The target was a tRNA-uridine aminocarboxypropyltransferase from the PVC group, or possibly one domain of it.

Target sequence: MSASHPPTIIVVHPKERKSKCTVQPLRQRDDFVFWKFPRKESEKLTSYVRLGMGGPEISRADAEQGLLVLDGTWRLAEKMEADYQELPVRSLPVWETAYPRVSKQFEDPTAGLATIEAIFIAYHLMGYETEGLLDGYYWADEFLKRNQERLALSE

Starting nanobody, numbered sequentially along the chain: QVQLVESGGGSVQAGGSLRLSCAASGNLSDYYIMGWFRQGPGKEREGVASIYIRVGLTYYTDSVKGRFTISQDNAKNTIYLQMNSLKPEDTAMYFCAGRRKDDDDSSPYLPLNYWGRGTQVTVSS

Backbone model:
Amino acid sequence: MSASHPPTIIVVHPKERKSKCTVQPLRQRDDFVFWKFPRKESEKLTSYVRLGMGGPEISRADAEQGLLVLDGTWRLAEKMEADYQELPVRSLPVWETAYPRVSKQFEDPTAGLATIEAIFIAYHLMGYETEGLLDGYYWADEFLKRNQERLALSE
Amino acid sequence: QVQLVESGGGSVQAGGSLRLSCAASGNLSDYYIMGWFRQGPGKEREGVASIYIRVGLTYYTDSVKGRFTISQDNAKNTIYLQMNSLKPEDTAMYFCAGRRKDDDDSSPYLPLNYWGRGTQVTVSS
């Protein structure tokens, strides 16, 4: 089945540690394209939205758009922002991460999503096929369990 | 304690202008991003404009591009939303929101976690 949407572009900062990169398994998929930051050749991105904070919430209204994702910590993604400032930004609703961040036992922070978790939520809300998306993600079962009520409501 | 306090809302005729202010407790430099959101009658809350504090990059929803401008004044620890050419459909409660650096820096995909109480904007035809 051919995709009904443009391939998802993942922009990777060279300083991002591979052991923390949750999207590496996606490199084997034909519907994902990995770009190394910085990218000097200008390739016009038409019909793409960028996943980020502060924009309108992503939804099925975006279903025909391609998705561009900056992979890395907030600090690394912030360095890449200028290259993609012309793309519309879309944000995510609050979902629970399963990615472990052991900083304080008594605080259960609203921890940042792993990049693969963010992509899954975006695909789900856009109506993209999510089958197989989490296959290489160690915490997939926990992530789905923590968000099962949200998944049921959105279906 | 983090506080975001909006001001500058009010009633205006279509075609008019308003400037919203959001005063942040502490320093603006403590934030990765801040933005303005709005919720109209019977509608979901939607993002309007955002600004990445350190780099100054701004983003706007399509319906306000060219009419609204978000800006920052670090000396006053305040962000602004200049709203020009107002339309009745801009009528909404407007909220200031932000994401602080010292809470979590592991993902740029978190929702904004600090919110003001909002300021009402009403645009009459």
């Amino acid at each position: 089945m051919s995709a009904s949407h443009p391939p998802t572009i993942i922009v990777v900062h060279p300083k991002e540690r591979k052991s923390k990169c949750t999207v590496q398994p996606l490199r084997q998929r034909d519907d994902f394209v990995f770009w190394k930051f910085p990218r000097k050749e200008s390739e016009k991105l038409t019909s793409y939205v960028r996943l980020g904070m502060g924009g309108p919430e992503i939804s099925r209204a975006d279903a025909e758009q391609g998705l561009l994702v900056l992979d890395g910590t907030w600090r690394l993604a912030e360095k890449m922002e200028a290259d993609y400032q012309e793309l519309p930004v879309r944000s995510l609703p609050v979902w629970e991460t399963a990615y472990p961040r052991v900083s304080k036992q008594f605080e259960d922070p609203t921890a940042g999503l792993a990049t693969i978790e963010a992509i899954f939520i975006a695909y789900h809300l856009m109506g993209y096929e999510t089958e197989g998306l989490l296959d290489g993600y160690y915490w997939a079962d926990e992530f789905l369990k923590r968000n099962q009520e949200r998944l049921a409501l959105s279906e | 304690q983090v506080q975001l306090v909006e001001s500058g809302g009010g009633s205006v005729q279509a075609g008019g202008s308003l400037r919203l202010s959001c005063a942040a407790s502490g320093n603006l430099s403590d934030y990765y991003i801040m933005g303005w959101f709005r919720q109209g009658p019977g509608k979901e809350r939607e993002g309007v404009a955002s600004i990445y504090i350190r780099v100054g990059l701004t983003y706007y929803t399509d319906s306000v591009k060219g009419r609204f401008t978000i800006s920052q004044d670090n000396a006053k620890n305040t962000i602004y939303l200049q709203m020009n050419s107002l339309k009745p459909e801009d009528t909404a409660m407007y909220f200031c929101a932000g994401r602080r650096k010292d809470d979590d820096d592991s993902s740029p995909y978190l929702p904004l976690n600090y919110w003001g109480r909002g300021t009402q904007v009403t645009v009459s035809s």

Every structure and binding outcome here came from computation, and none was measured.

Trial 1 combined I33L, L57H and D104T, and predicted binding stayed about level. In CDR1, Leu33 met the target's Met53 just as isoleucine had. In CDR2, His57 traded leucine's contacts with the target's Glu81 and Ala82 for a hydrogen bond to Gln85, while CDR3 position 104 went from a marginal contact to none that held. The starting nanobody remained the working design.

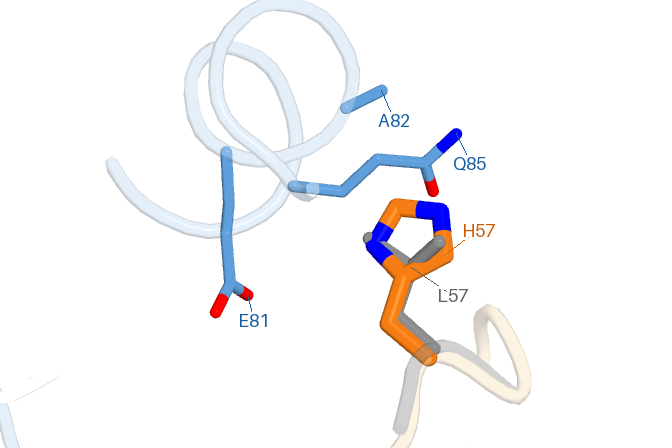
L57H beside the target's Glu81, Ala82 and Gln85, with the old side chain gray, the new one orange and target residues blue. Here and below, any dashes link polar atoms that lie close in one sampled model; a bond that most other predictions lack is treated as absent in the text.

Trial 2 tried S106H in CDR3, which also ranked about the same and was not kept. Serine had only grazed the target, whereas histidine reached its Glu16 for a hydrogen bond and lay against Lys20. Nearby, the binder's Ser107 and Leu110 lost contacts, perhaps offsetting the gain.

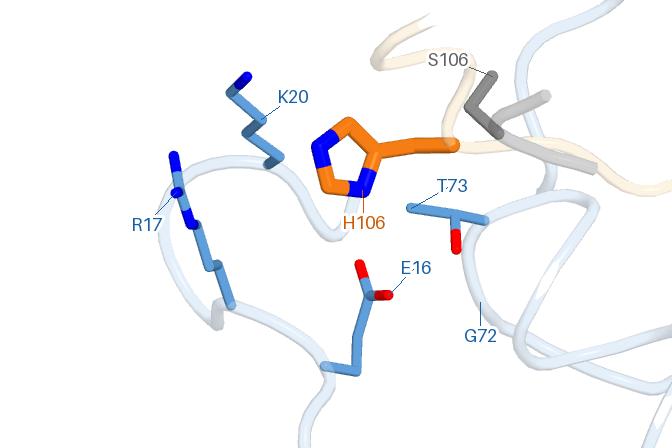
S106H near the target's Glu16, Arg17 and Lys20, with the old binder laid onto the new pose.

Trial 3 paired I33M with S106P and was predicted to boost binding. Met33 kept the contact with the target's Met53. Pro106 rested against the target's Tyr99, and the binder's Arg99 gained a hydrogen bond to the backbone of target Thr110. Proline may have stiffened CDR3 in a useful shape, though neither change was tested alone. Both entered the working design.

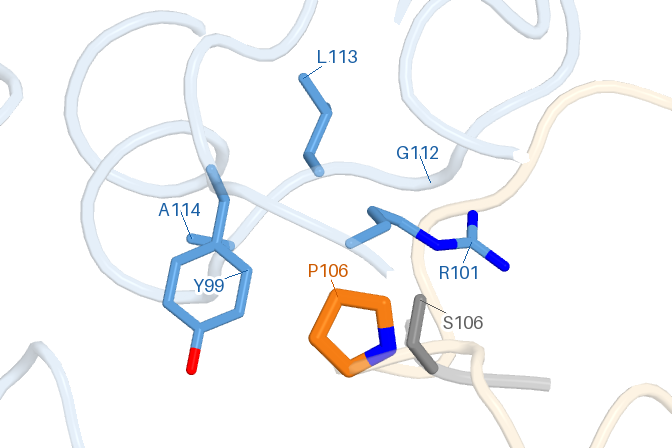
S106P among the target's Tyr99, Arg101, Leu113 and Ala114.

In trial 4, Y32F and P106L gave a far poorer predicted binder, and were dropped. The variant could not be placed reliably on the target. The binder's Tyr32 had touched the target's Met53, Trp74 and Glu78 and hydrogen-bonded to Glu81. Phenylalanine lacks the hydroxyl for such a bond, and leucine lacks proline's backbone restraint, so either loss could have mattered.

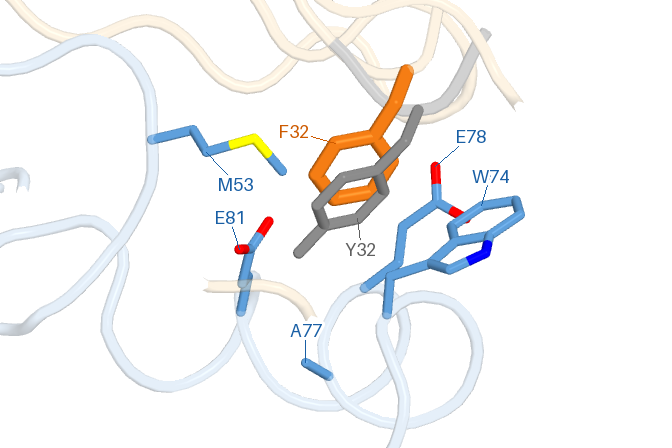
Y32F with the target's Met53, Trp74, Glu78 and Glu81.

N113I, the CDR3 change in trial 5, was computed to be unfavorable and was discarded. Isoleucine touched the target's Thr110 as asparagine had. Other contacts came and went, with the binder's Tyr32 no longer resting against target Glu81, but they offered no clear explanation.

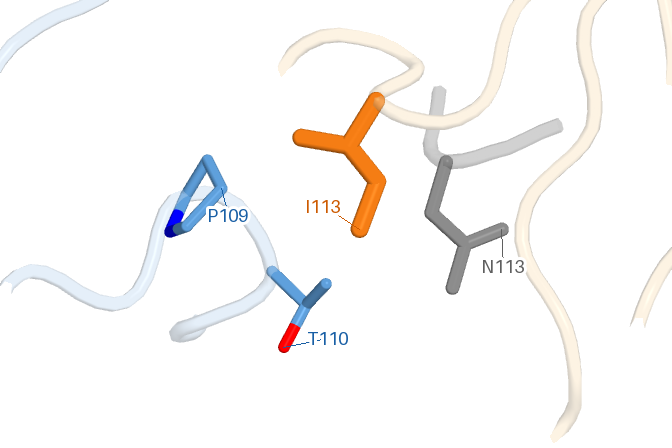
N113I next to the target's Pro109 and Thr110.

Trial 6 introduced Y32A and P111T, and the variant ranked lower. Ala32 still reached the target's Trp74 but gave up Met53, Glu78 and the hydrogen bond to Glu81. In CDR3, Thr111 only brushed the target's Thr110, where proline had sat firmly. Both changes thinned the interface, a plausible reason for the decline, and neither was kept.

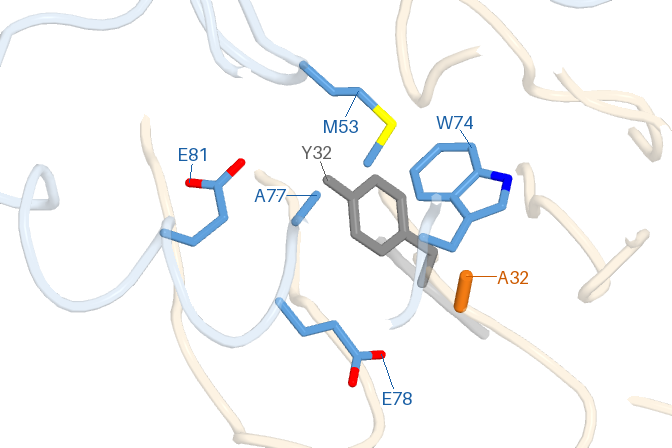
Y32A facing the target's Met53, Trp74, Glu78 and Glu81.

Trial 7 brought together Y32Q, D103K and Y109F, which were predicted to weaken binding sharply. No dependable complex emerged, leaving only the old contacts to reason from. The binder's Asp103 had formed a salt bridge with the target's Arg75, which lysine would be expected to repel. Its Tyr109 had nestled among the target's Leu51, Val69, Leu113 and Ala118 and hydrogen-bonded to the backbone of Leu70. Phenylalanine would keep that ring but lose the hydroxyl. With Tyr32 also gone, the blame could not be divided, and the working design stood.

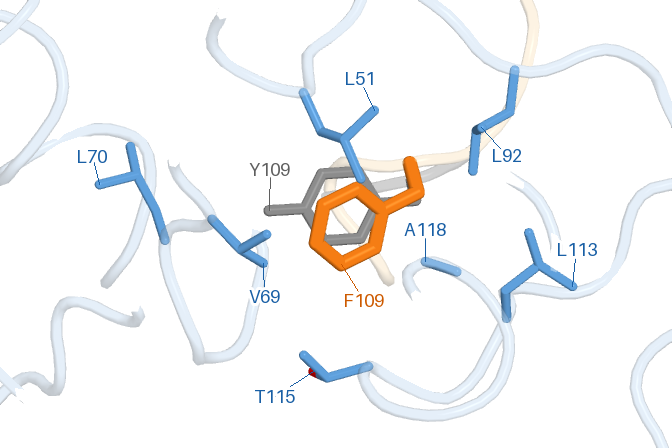
Y109F among the target's Leu51, Val69, Leu70, Leu113 and Ala118.

L57V, Y109D and P111L, in trial 8, were computed to be strongly unfavorable and were rejected. Again the binder's position was uncertain. Aspartate would put a charge into the largely hydrophobic pocket that Tyr109 had filled, probably a costly swap. However, the binder's Leu57 had touched the target's Glu81 and Gln85, and its Pro111 the target's Thr110, so those changes may have contributed.

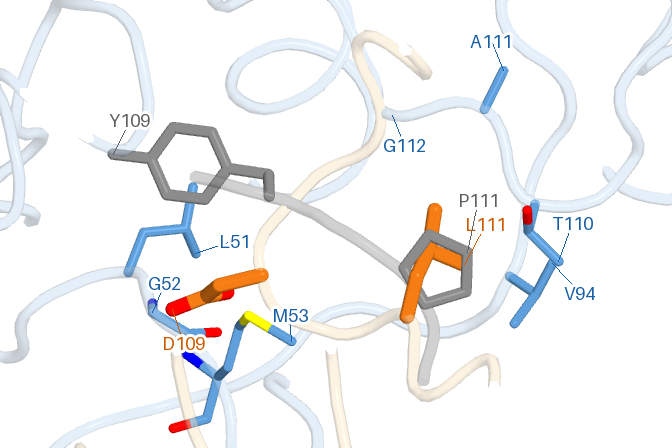
Y109D and P111L near the target's Leu51, Met53, Val94 and Thr110, with the variant laid onto the earlier design's pose.

Trial 9 made the single change L110G in CDR3, and it was predicted to strengthen binding greatly. Leucine had pressed against the target's Met53 and Gly112, which glycine scarcely reached. Meanwhile, the binder's Tyr32 gained contact with target Ala77, and its Arg99 with target Trp74. Removing bulk, or allowing a new backbone turn, may have let the surrounding loops settle better, a reminder that a side chain can make contacts and still be in the way. Gly110 joined the working design.

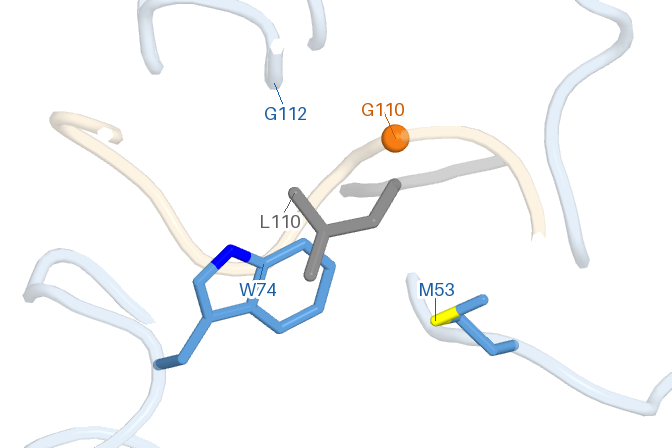
L110G beside the target's Met53, Trp74 and Gly112.

With D102Y in trial 10, the design became a poorer predicted binder, so aspartate stayed. This CDR3 residue had formed a salt bridge with the target's Arg101 while lying near the like-charged Asp108. Tyrosine leaned on that target aspartate but gave up the bridge. Although the binder's Asp104 picked up Arg101, its Tyr52 and Tyr59 lost contacts along the target's Met53 to Gly55 loop, suggesting a wider disturbance.

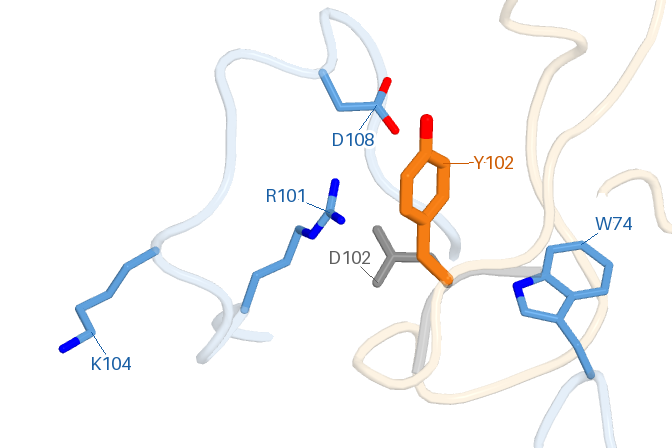
D102Y with the target's Trp74, Arg101 and Asp108.

Trial 11 applied Y59G, D104Q and D105S, and ranked far lower. In CDR2, Tyr59 had covered the target's Gly54, Gly55 and Pro56, and glycine held none of them. The binder's Asp105 had formed a salt bridge with the target's Arg101 and hydrogen bonds to Trp74 and the Gly112 backbone, while serine made only faint contact. Gln104 exchanged target Ser103 for Arg101 and the Val102 backbone. The lost ring and charges probably outweighed that exchange, and the set was abandoned.

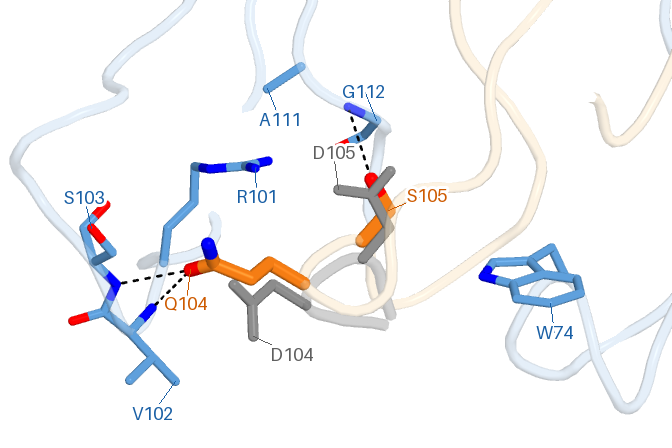
D105S and D104Q near the target's Trp74, Arg101, Val102, Ser103 and Gly112.

K101V and N113L, the CDR3 changes of trial 12, were predicted to diminish binding and were not retained. The binder's Lys101 had stretched along the target's Trp74 and Arg75 to form a salt bridge with Glu78. Valine kept only Trp74, and Leu113 preserved the contact with target Thr110. The missing bridge was a reasonable suspect, but a hydrophobic residue at binder position 113 had already fared poorly alone.

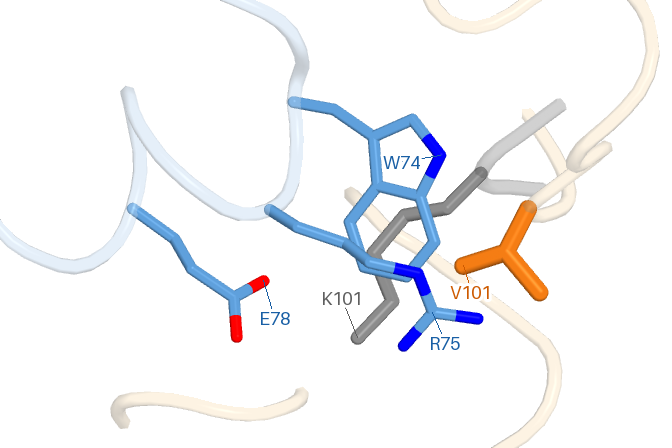
K101V against the target's Trp74, Arg75 and Glu78.

Trial 13 changed CDR2 with Y52T and L57D, a pair computed to be unfavorable. The binder's Tyr52 had spanned the target's Met53 and Glu81, hydrogen-bonding to the Met53 backbone, and threonine hardly reached either. Asp57 gained a salt bridge with target Arg50 and a hydrogen bond to Gln85. Those gains apparently did not repay the lost tyrosine and the binder's Tyr32 slipping off target Trp74. The working design was unchanged.

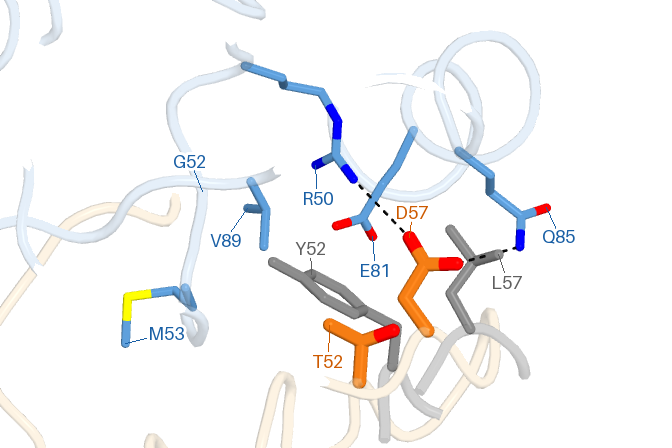
Y52T and L57D near the target's Arg50, Met53, Glu81 and Gln85.

In trial 14, P108D with G110N ranked much lower and was set aside. The prediction found no trustworthy binding arrangement. The binder's Pro108 had sat against the target's Trp74 and Ala77, a nonpolar patch likely ill suited to aspartate. Asparagine also restored a side chain where removing one had helped, so either change could have been responsible.

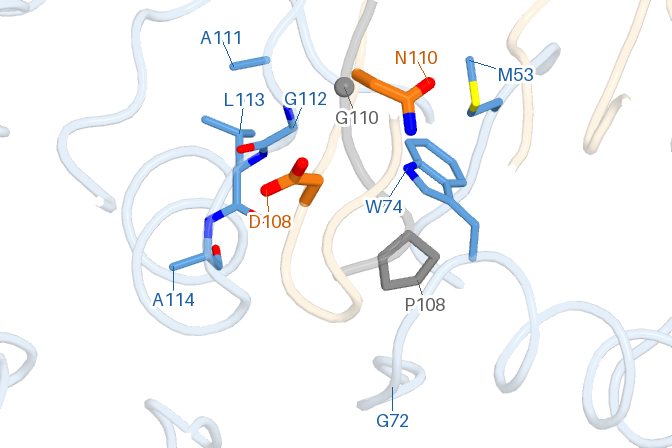
P108D and G110N by the target's Met53, Trp74 and Gly112, with the variant laid onto the earlier design's pose.

Trial 15 combined M33I, V55S and D104E, yielding a better predicted binder. The restored Ile33 still touched the target's Met53, and CDR2's Ser55 eased away from target Glu81. Glu104 kept a hydrogen bond with target Ser103 and added one to its backbone, plus a salt bridge with Arg101. Glutamate's longer reach may have helped, even as the binder's Arg54 lost its bridge to target Glu78, but the changes were not separated. All were carried forward.

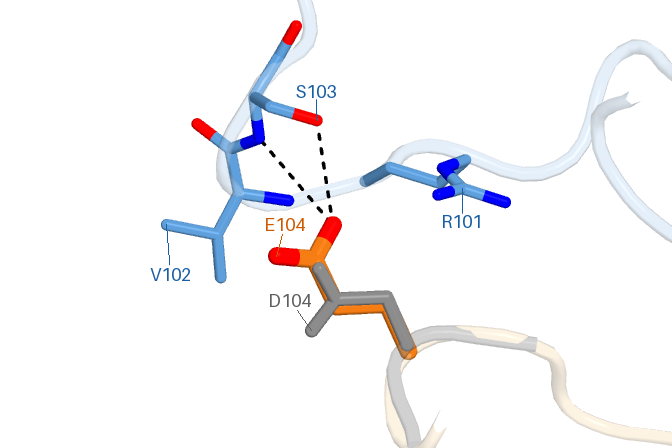
D104E with the target's Arg101, Val102 and Ser103.

That design was the best overall. It carried V55S, D104E, S106P and L110G, ranked far higher than the start, and had a confidently predicted interface.

Final sequence: QVQLVESGGGSVQAGGSLRLSCAASGNLSDYYIMGWFRQGPGKEREGVASIYIRSGLTYYTDSVKGRFTISQDNAKNTIYLQMNSLKPEDTAMYFCAGRRKDDEDPSPYGPLNYWGRGTQVTVSS

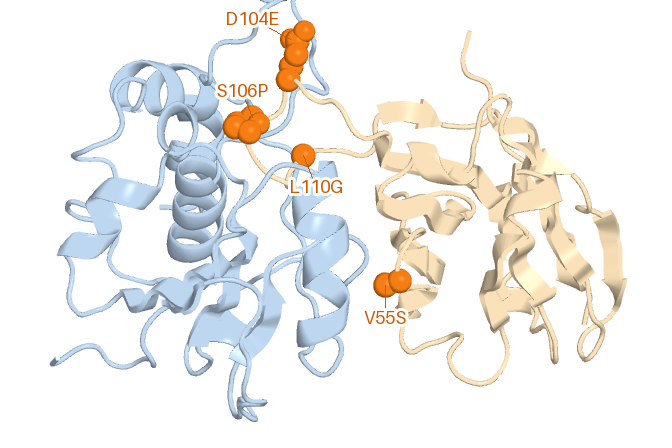
The whole final complex, with the target pale blue, the binder pale orange and side chains that differ from the start as orange spheres.

The predictions favored a binder anchored by tyrosines: Tyr109 in the pocket of the target's Leu51, Val69, Leu113 and Ala118, Tyr32 against the helix bearing Trp74 and Glu81, and Tyr52 and Tyr59 along the Met53 to Pro56 loop. They also favored acidic side chains at binder positions 102 to 105, facing the target's Arg75 and Arg101, and lysine at binder position 101, opposite target Glu78. Prolines at 106, 108 and 111 suited CDR3, and position 33 accepted several hydrophobic residues. Most of these preferences were inferred from combined changes. The clearest, from single changes, were for glycine over leucine at 110, aspartate over tyrosine at 102, and asparagine over isoleucine at 113. On this evidence, a binder should avoid bulk at 110, loss of its interface tyrosines or CDR3 acids, and charges against the target's nonpolar patches.